Side-chain changes in a minibinder against a Saccharothrix AbiEi domain protein

The surface covered by the binder lay near the target's N-terminus and was built largely from loops, with contributions from helices and a strand. It combined a hydrophobic patch of tryptophan, leucine, proline, valine and alanine with an aspartate, a lysine and exposed backbone groups. The target was an AbiEi antitoxin C-terminal domain-containing protein from Saccharothrix, possibly just one domain of it, and the binder was a helical minibinder of 68 residues.

Target sequence: MDQVIKAADLKAAGVPGYLIDLKCRPGGPWQRILPGVVLLSASPPTRAQRLQAALAYAGPKAVVTGVDALHAHGLHTLPPPARIHLLQPATNRRSCAEHVLLERTTRPPKVVVEAGLPLAEPTRATLDAARHEPDPLRQHHLLSTAVRSGLCTLTSLTRELNAGSKRGTATPRATLKLLSALLR

Starting binder sequence: NRDLEREERRLERALEIYEALFRAYLERYESGEIKSEDEIRETIKDMIETLIIIIILKILLAAVRRRQ

Here is the predicted structure of the unmutated complex.
Amino acid sequence: MDQVIKAADLKAAGVPGYLIDLKCRPGGPWQRILPGVVLLSASPPTRAQRLQAALAYAGPKAVVTGVDALHAHGLHTLPPPARIHLLQPATNRRSCAEHVLLERTTRPPKVVVEAGLPLAEPTRATLDAARHEPDPLRQHHLLSTAVRSGLCTLTSLTRELNAGSKRGTATPRATLKLLSALLR
Amino acid sequence: NRDLEREERRLERALEIYEALFRAYLERYESGEIKSEDEIRETIKDMIETLIIIIILKILLAAVRRRQ
Repeated sequence: MDQVIKAADLKAAGVPGYLIDLKCRPGGPWQRILPGVVLLSASPPTRAQRLQAALAYAGPKAVVTGVDALHAHGLHTLPPPARIHLLQPATNRRSCAEHVLLERTTRPPKVVVEAGLPLAEPTRATLDAARHEPDPLRQHHLLSTAVRSGLCTLTSLTRELNAGSKRGTATPRATLKLLSALLR
Repeated sequence: NRDLEREERRLERALEIYEALFRAYLERYESGEIKSEDEIRETIKDMIETLIIIIILKILLAAVRRRQ
């Protein structure tokens, strides 16, 4: 926890709410980066700060998935995603926020901790990104890049696709079949 | 004692938070991002007030730990 702190934690430590409001006004030293989440800097948030804030917003059981998780697993060649993609338990009622995609799941992934971030393992992270990628060319690039990097295999992706919800799986399934033919 | 252990944890968390506040104000002061005399004076005031609270929390924490 560097400069990202929940407002509730500041209050519990004795920082009054009116002071938090004052420090977060335009021109002040702090900013509200998400509902209930304060950044102790006026500078534009870094990606790492946005990830920490998204996790603080979503709660302690949230897991980073999609392209941000793949970046943390070492796949740096993918373009940065527009939204931070988090998985949360199906019982969690936290809604999406600006630049944060919260996806409920009844099948939590295997969690890998890297650089202090709870990440979905690479196969799940790849499929979560693919299921939420509407552009078929970008989806193909994502799947192909993940397989070629060695982070996951066509077999692991197919098994994970079959184990989960069938929603959004038709296009990724067709792409995996095509990749299997092309990468032989 | 559960009451003392709870108070110790509360003080440790508060100290962590106020140390983060101090570091943030120090970084703001050292960055050169603030240029007006009013903003500089206010940042220094915030640093001093935060430092005083940190000292008080450390004294209280030491006292709680001694009683255990």

Every structure and every effect on binding described here was a computational prediction, and none was measured.

At the start, the binder's first helix supplied most of the interface. Its Arg13 formed a salt bridge with target Asp9, Ala14 rested on target Ala13, and Ile17 touched both of those target residues. Binder Tyr18 lay against target Ala13 and Val15. Farther along, binder Leu21, Ala24, Tyr25 and Arg28 covered the patch formed by target Pro29, Trp30 and Leu40, while binder Glu27 hydrogen-bonded to target Gln3. From the second helix, binder Asp46 paired with target Lys23. Each step mutated the running best, which was initially this design.

1. Arg13Glu and Arg28His together were predicted to be strongly deleterious. The arginines had paired with target Asp9 and leaned on target Pro29, respectively. The variant could not be placed reliably on the target, so its new contacts were unknown, and this step could not divide the blame between the mutations.

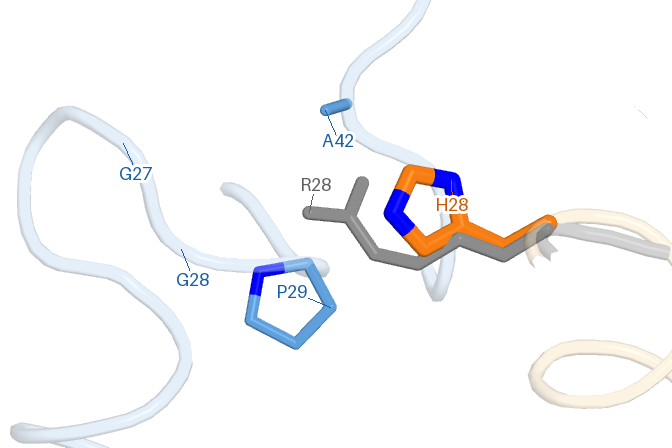
Arg28His, overlaid on the earlier pose, with the old side chain in gray, the new one in orange, and target Gly27, Gly28, Pro29 and Ala42 in blue. These views use one predicted model apiece and draw its polar contacts as dashes; the text goes by what most predictions agree on, which may be fewer bonds.

2. Arg13Glu alone was expected to hurt binding. The salt bridge to target Asp9 disappeared and the glutamate found no lasting partner, although binder Ile17 gained contact with target Ile5. Placing a carboxylate near the aspartate probably turned attraction into repulsion. The penalty was smaller than in step 1, suggesting that Arg28His had added to the damage there.

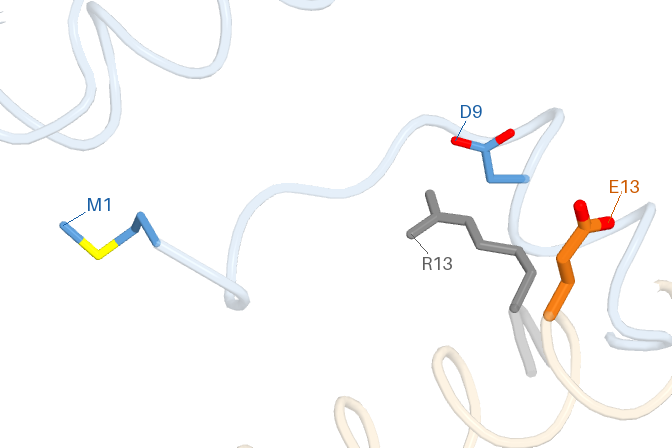
Arg13Glu with target Met1 and Asp9.

3. The pair Arg28Ala and Glu33Gln was expected to hurt badly. Binder Arg28 had rested against target Pro29, whereas Glu33, in a binder loop, had only grazed target Ser43. No dependable bound arrangement emerged. Shortening the arginine seemed the likelier cause, but neither mutation was tested alone.

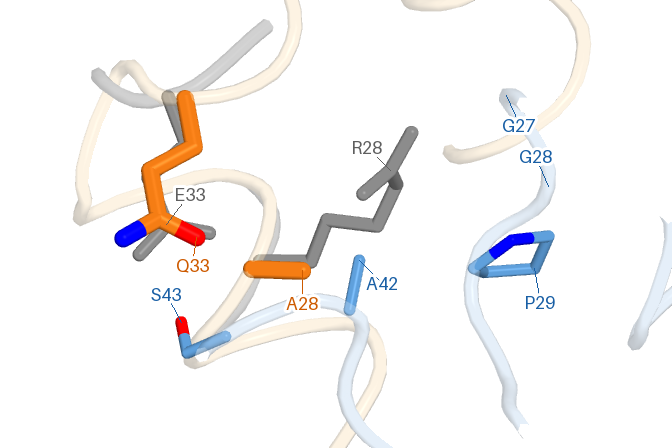
Arg28Ala and Glu33Gln, overlaid on the earlier pose, with target Gly27, Gly28, Pro29, Ala42 and Ser43.

4. Ala24Ser, in the first helix, was predicted to be beneficial and gave the new running best. Serine kept the alanine's packing against target Leu40 and added hydrogen bonds to target Trp30 and the Leu40 backbone. Nearby, binder Tyr25 reached target Lys23, and binder Arg28 gained a hydrogen bond to the backbone of target Gly27. A hydroxyl can satisfy polar groups within a hydrophobic patch while adding little bulk, though the benefit may also have come from the neighbors settling differently.

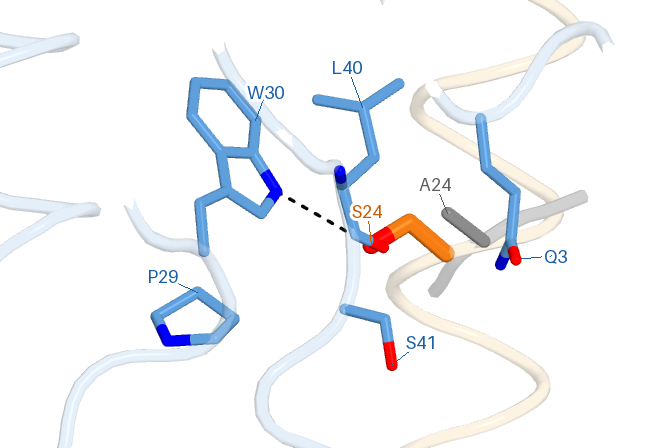
Ala24Ser among target Gln3, Pro29, Trp30, Leu40 and Ser41.

5. Combining Arg13Leu with Leu21Ala was predicted to be highly deleterious. Leucine could not replace the arginine's salt bridge to target Asp9, and alanine offered far less surface than binder Leu21 had laid against target Trp30 and Leu40. A gap over that hydrophobic patch was a plausible cost, but the variant had no trustworthy placement and the two effects could not be separated.

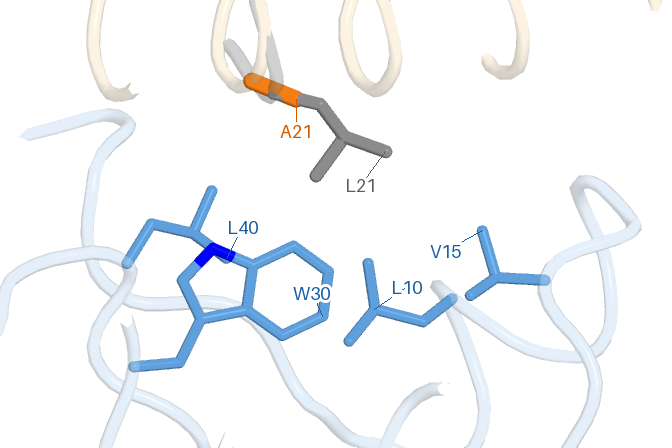
Leu21Ala, overlaid on the earlier pose, with target Leu10, Val15, Trp30 and Leu40.

6. On its own, Arg28Leu was expected to hurt severely. The arginine had hydrogen-bonded to the backbone of target Gly27 and lain against target Pro29, while leucine lost the bond and scarcely reached the proline. This target loop apparently suited a long, flexible side chain with a hydrogen-bond donor at its tip, a reading consistent with the histidine and alanine variants.

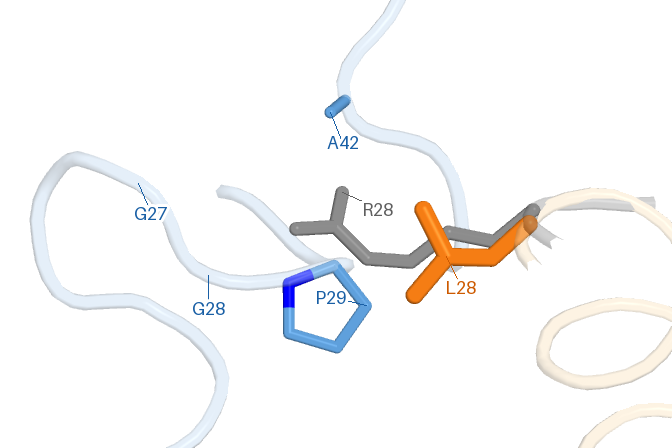
Arg28Leu beside target Gly27, Gly28, Pro29 and Ala42.

7. Tyr18His was predicted to be neutral and was not kept. Histidine still sat against target Ala13, but lacked the tyrosine's hydrogen bond to that residue's backbone and its contact with target Val15. A smaller aromatic ring over the alanine seemed to be enough at this first-helix position.

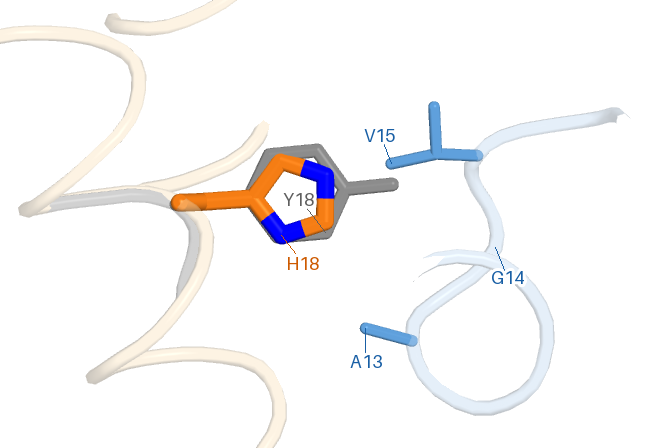
Tyr18His with target Ala13, Gly14 and Val15.

8. Glu39Arg, in the second helix, was expected to make little difference, and the running best stood. Where glutamate had only brushed target Gly27, arginine packed against it and hydrogen-bonded to its backbone. The added contacts brought no evident gain, perhaps because ordering a flexible side chain and stripping away its water offset them.

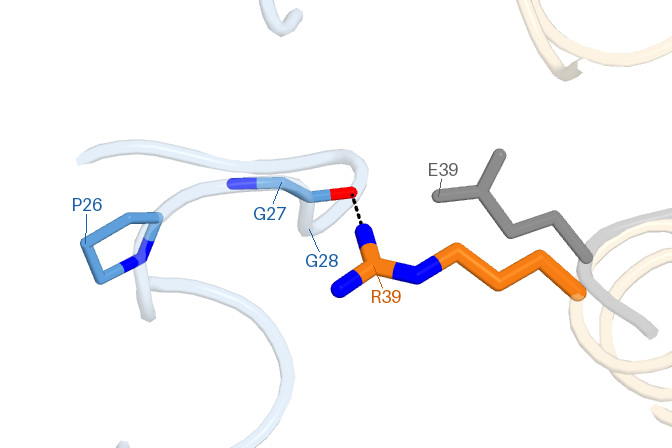
Glu39Arg near target Pro26, Gly27 and Gly28.

9. Glu42Trp, also in the second helix, was predicted to be strongly deleterious. In the running best, the glutamate had formed a salt bridge with target Lys23, and with tryptophan the binder's position became uncertain. Either the lost charge or the bulk of the indole ring could have been responsible.

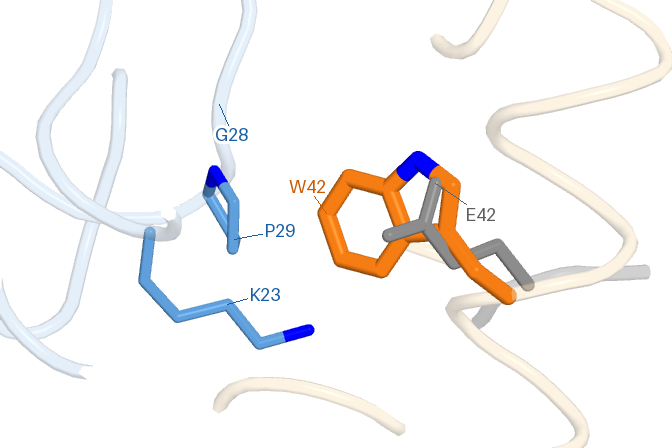
Glu42Trp, overlaid on the earlier pose, with target Lys23, Gly28 and Pro29.

10. Tyr18Ser was expected to hurt a great deal. The tyrosine had covered target Ala13 and Val15 and bonded to the Ala13 backbone, whereas the serine variant yielded no reliable complex. Histidine had been tolerated without that bond, so the likely problem was the loss of the ring's packing surface. A hydroxyl on a much shorter side chain was apparently no substitute.

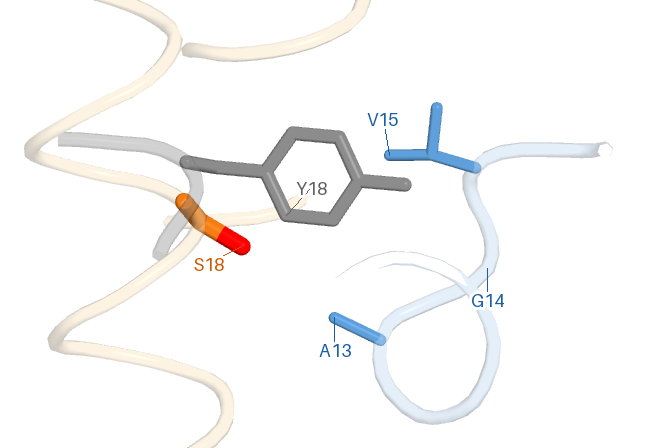
Tyr18Ser with target Ala13, Gly14 and Val15.

11. Leu21Ile together with Glu42Gln was expected to help, and both joined Ser24 in the running best. Isoleucine stayed against target Trp30 but gave up target Leu40, and glutamine made only glancing contact with target Lys23 in place of the salt bridge. These reduced contacts did not explain the gain, and neither mutation could be credited alone. The salt bridge did appear dispensable, which pointed toward bulk as the trouble in step 9.

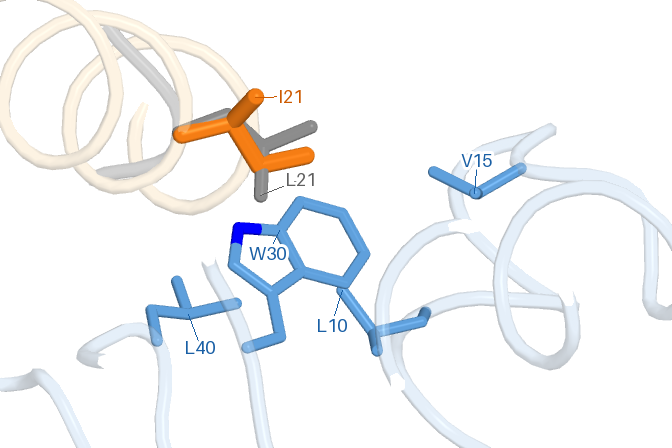
Leu21Ile among target Leu10, Val15, Trp30 and Leu40.

12. Tyr18His paired with Glu33Met was predicted to be neutral, leaving the running best unchanged. Histidine again held on to target Ala13 while losing the backbone hydrogen bond and the contact with target Val15. Binder position 33 had no persistent partner as either glutamate or methionine. The result supported the view that binder position 18 mainly needed a ring.

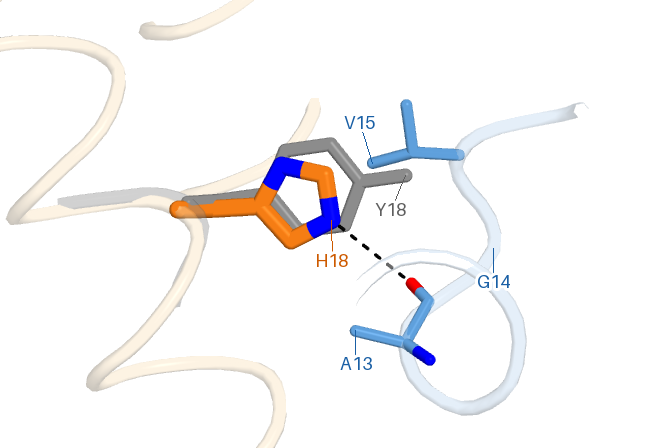
Tyr18His beside target Ala13, Gly14 and Val15.

13. Glu49Val and Ile55Ala were expected neither to help nor to hurt, and were not carried forward. Neither second-helix position engaged the target consistently before or after mutation, which probably explained the tolerance. Binder Ser24 lost its hydrogen bond to the backbone of target Leu40 at no apparent cost.

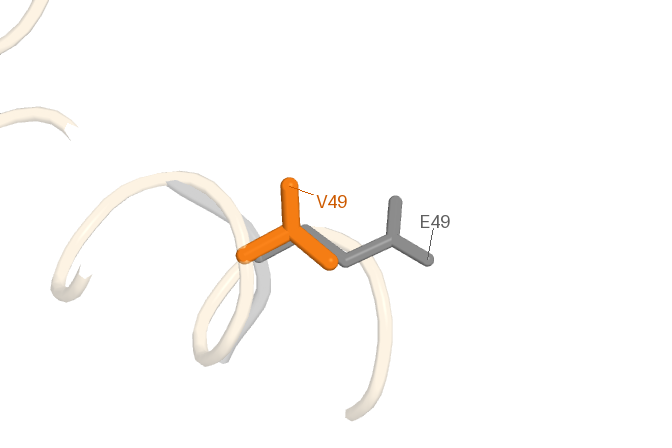
Glu49Val, with no target residue close enough to be drawn.

14. With Glu16Arg and Tyr25Phe, the predicted effect was neutral, so the running best remained. Binder position 16 made no stable target contact with either charge. Phenylalanine preserved the tyrosine's packing against target Lys23, Pro29 and Trp30, suggesting that the ring mattered more than the hydroxyl. Elsewhere, binder Ile21 reached target Leu10, while binder Ser24 lost its bond to the target Leu40 backbone and binder Arg13 its salt bridge to target Asp9. That last loss hinted that step 2 had suffered more from repulsion than from a missing bridge.

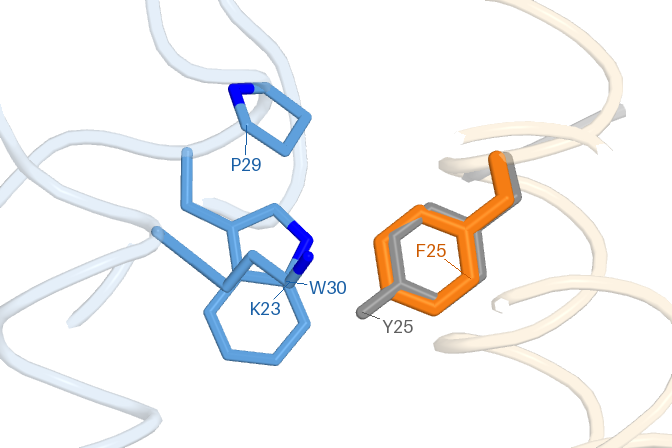
Tyr25Phe with target Lys23, Pro29 and Trp30.

15. Ser24Gly was predicted to be neutral, and serine was retained. Glycine lacked the hydrogen bonds to target Trp30 and Leu40 and only skimmed target Gln3 and Leu40. Binder Ile21 picked up contact with target Leu40, while binder Tyr25 lost target Lys23. The serine's hydrogen bonds therefore seemed unnecessary in this background, possibly because the isoleucine's packing compensated. They may not have been the whole explanation for step 4.

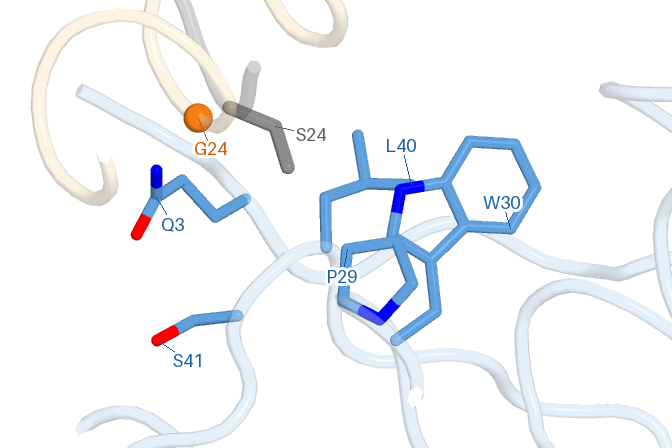
Ser24Gly among target Gln3, Pro29, Trp30, Leu40 and Ser41.

16. Ala14Leu plus Glu39Trp was expected to leave binding much as it was, and neither was adopted. Leucine rested on target Ala13 as alanine had, and tryptophan exchanged a faint contact with target Gly27 for an equally faint one with target Leu22. Binder Ile21 gained target Leu10, and binder Glu27 hydrogen-bonded to target Ser41. In return, binder Ile17 left target Asp9, binder Tyr18 left target Val15, and binder Ser24 lost its bond to the target Leu40 backbone. The gains and losses may have roughly cancelled.

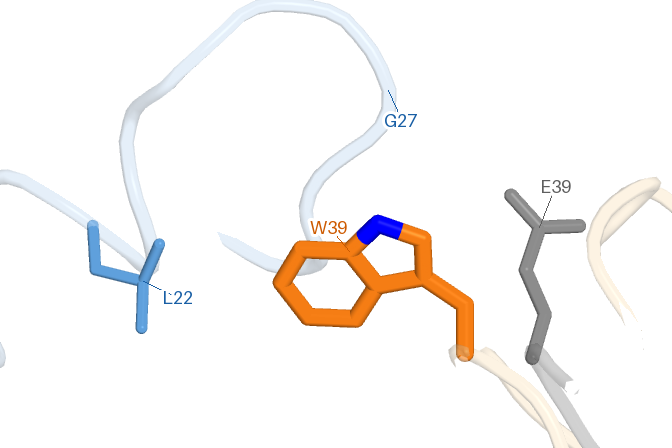
Glu39Trp near target Leu22 and Gly27.

17. Glu27Leu with Arg28Leu was predicted to be deleterious and was set aside. Hydrogen bonds to target Gln3 and the backbone of target Gly27 vanished, and the leucines made only marginal contact with target Gln3 and Pro29. Nonpolar side chains seemed poorly matched to these polar partners. The penalty was milder than for Arg28Leu alone, but the running best had changed since step 6, so the role of Glu27Leu remained unresolved.

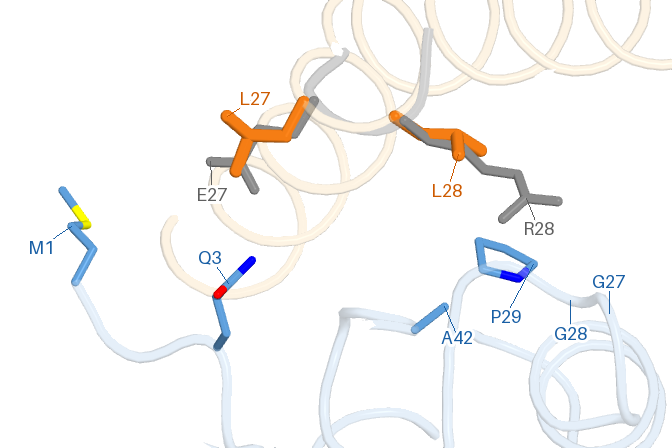
Glu27Leu and Arg28Leu with target Met1, Gln3, Gly27, Gly28, Pro29 and Ala42.

The best design overall came from step 11 and carried Leu21Ile, Ala24Ser and Glu42Gln. Its interface was modelled with confidence, and together these mutations were expected to help binding greatly relative to the start.

Final binder sequence: NRDLEREERRLERALEIYEAIFRSYLERYESGEIKSEDEIRQTIKDMIETLIIIIILKILLAAVRRRQ

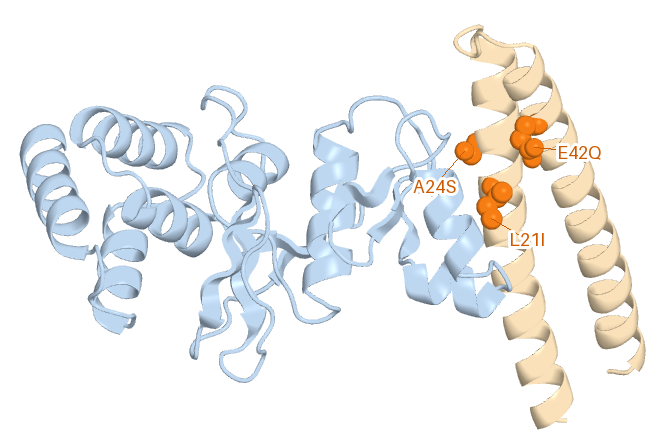
The whole final complex, with the target in pale blue, the binder in pale orange, and the side chains that differ from the start as orange spheres.

The predictions favored a binder whose first helix carried the interface, with nonpolar side chains in the middle and polar ones at either end. The clearest preferences were for arginine at binder position 28, reaching target Gly27 and Pro29, and for a ring, tyrosine or histidine, at position 18 over target Ala13. Around target Trp30, they favored a branched hydrophobic residue at binder position 21, a small one at 24 (serine over alanine, with glycine tolerated) and an aromatic ring at 25. Isoleucine at 21 and glutamine at 42 were supported only as a pair. Binder Ala14 and Ile17 completed the packing on target Ala13, while binder Arg13, Glu27 and Asp46 met target Asp9, Gln3 and Lys23, respectively, although Ile17 and Asp46 were never varied.

On the binder, the predictions argued against a negative charge at position 13, a side chain as small as serine at 18, tryptophan at 42 and replacement of Arg28. Alanine at 21 was suspect but was never isolated. Mutations at positions with little or no target contact, such as 16, 39, 49 and 55, appeared in variants with no expected gain or loss in binding.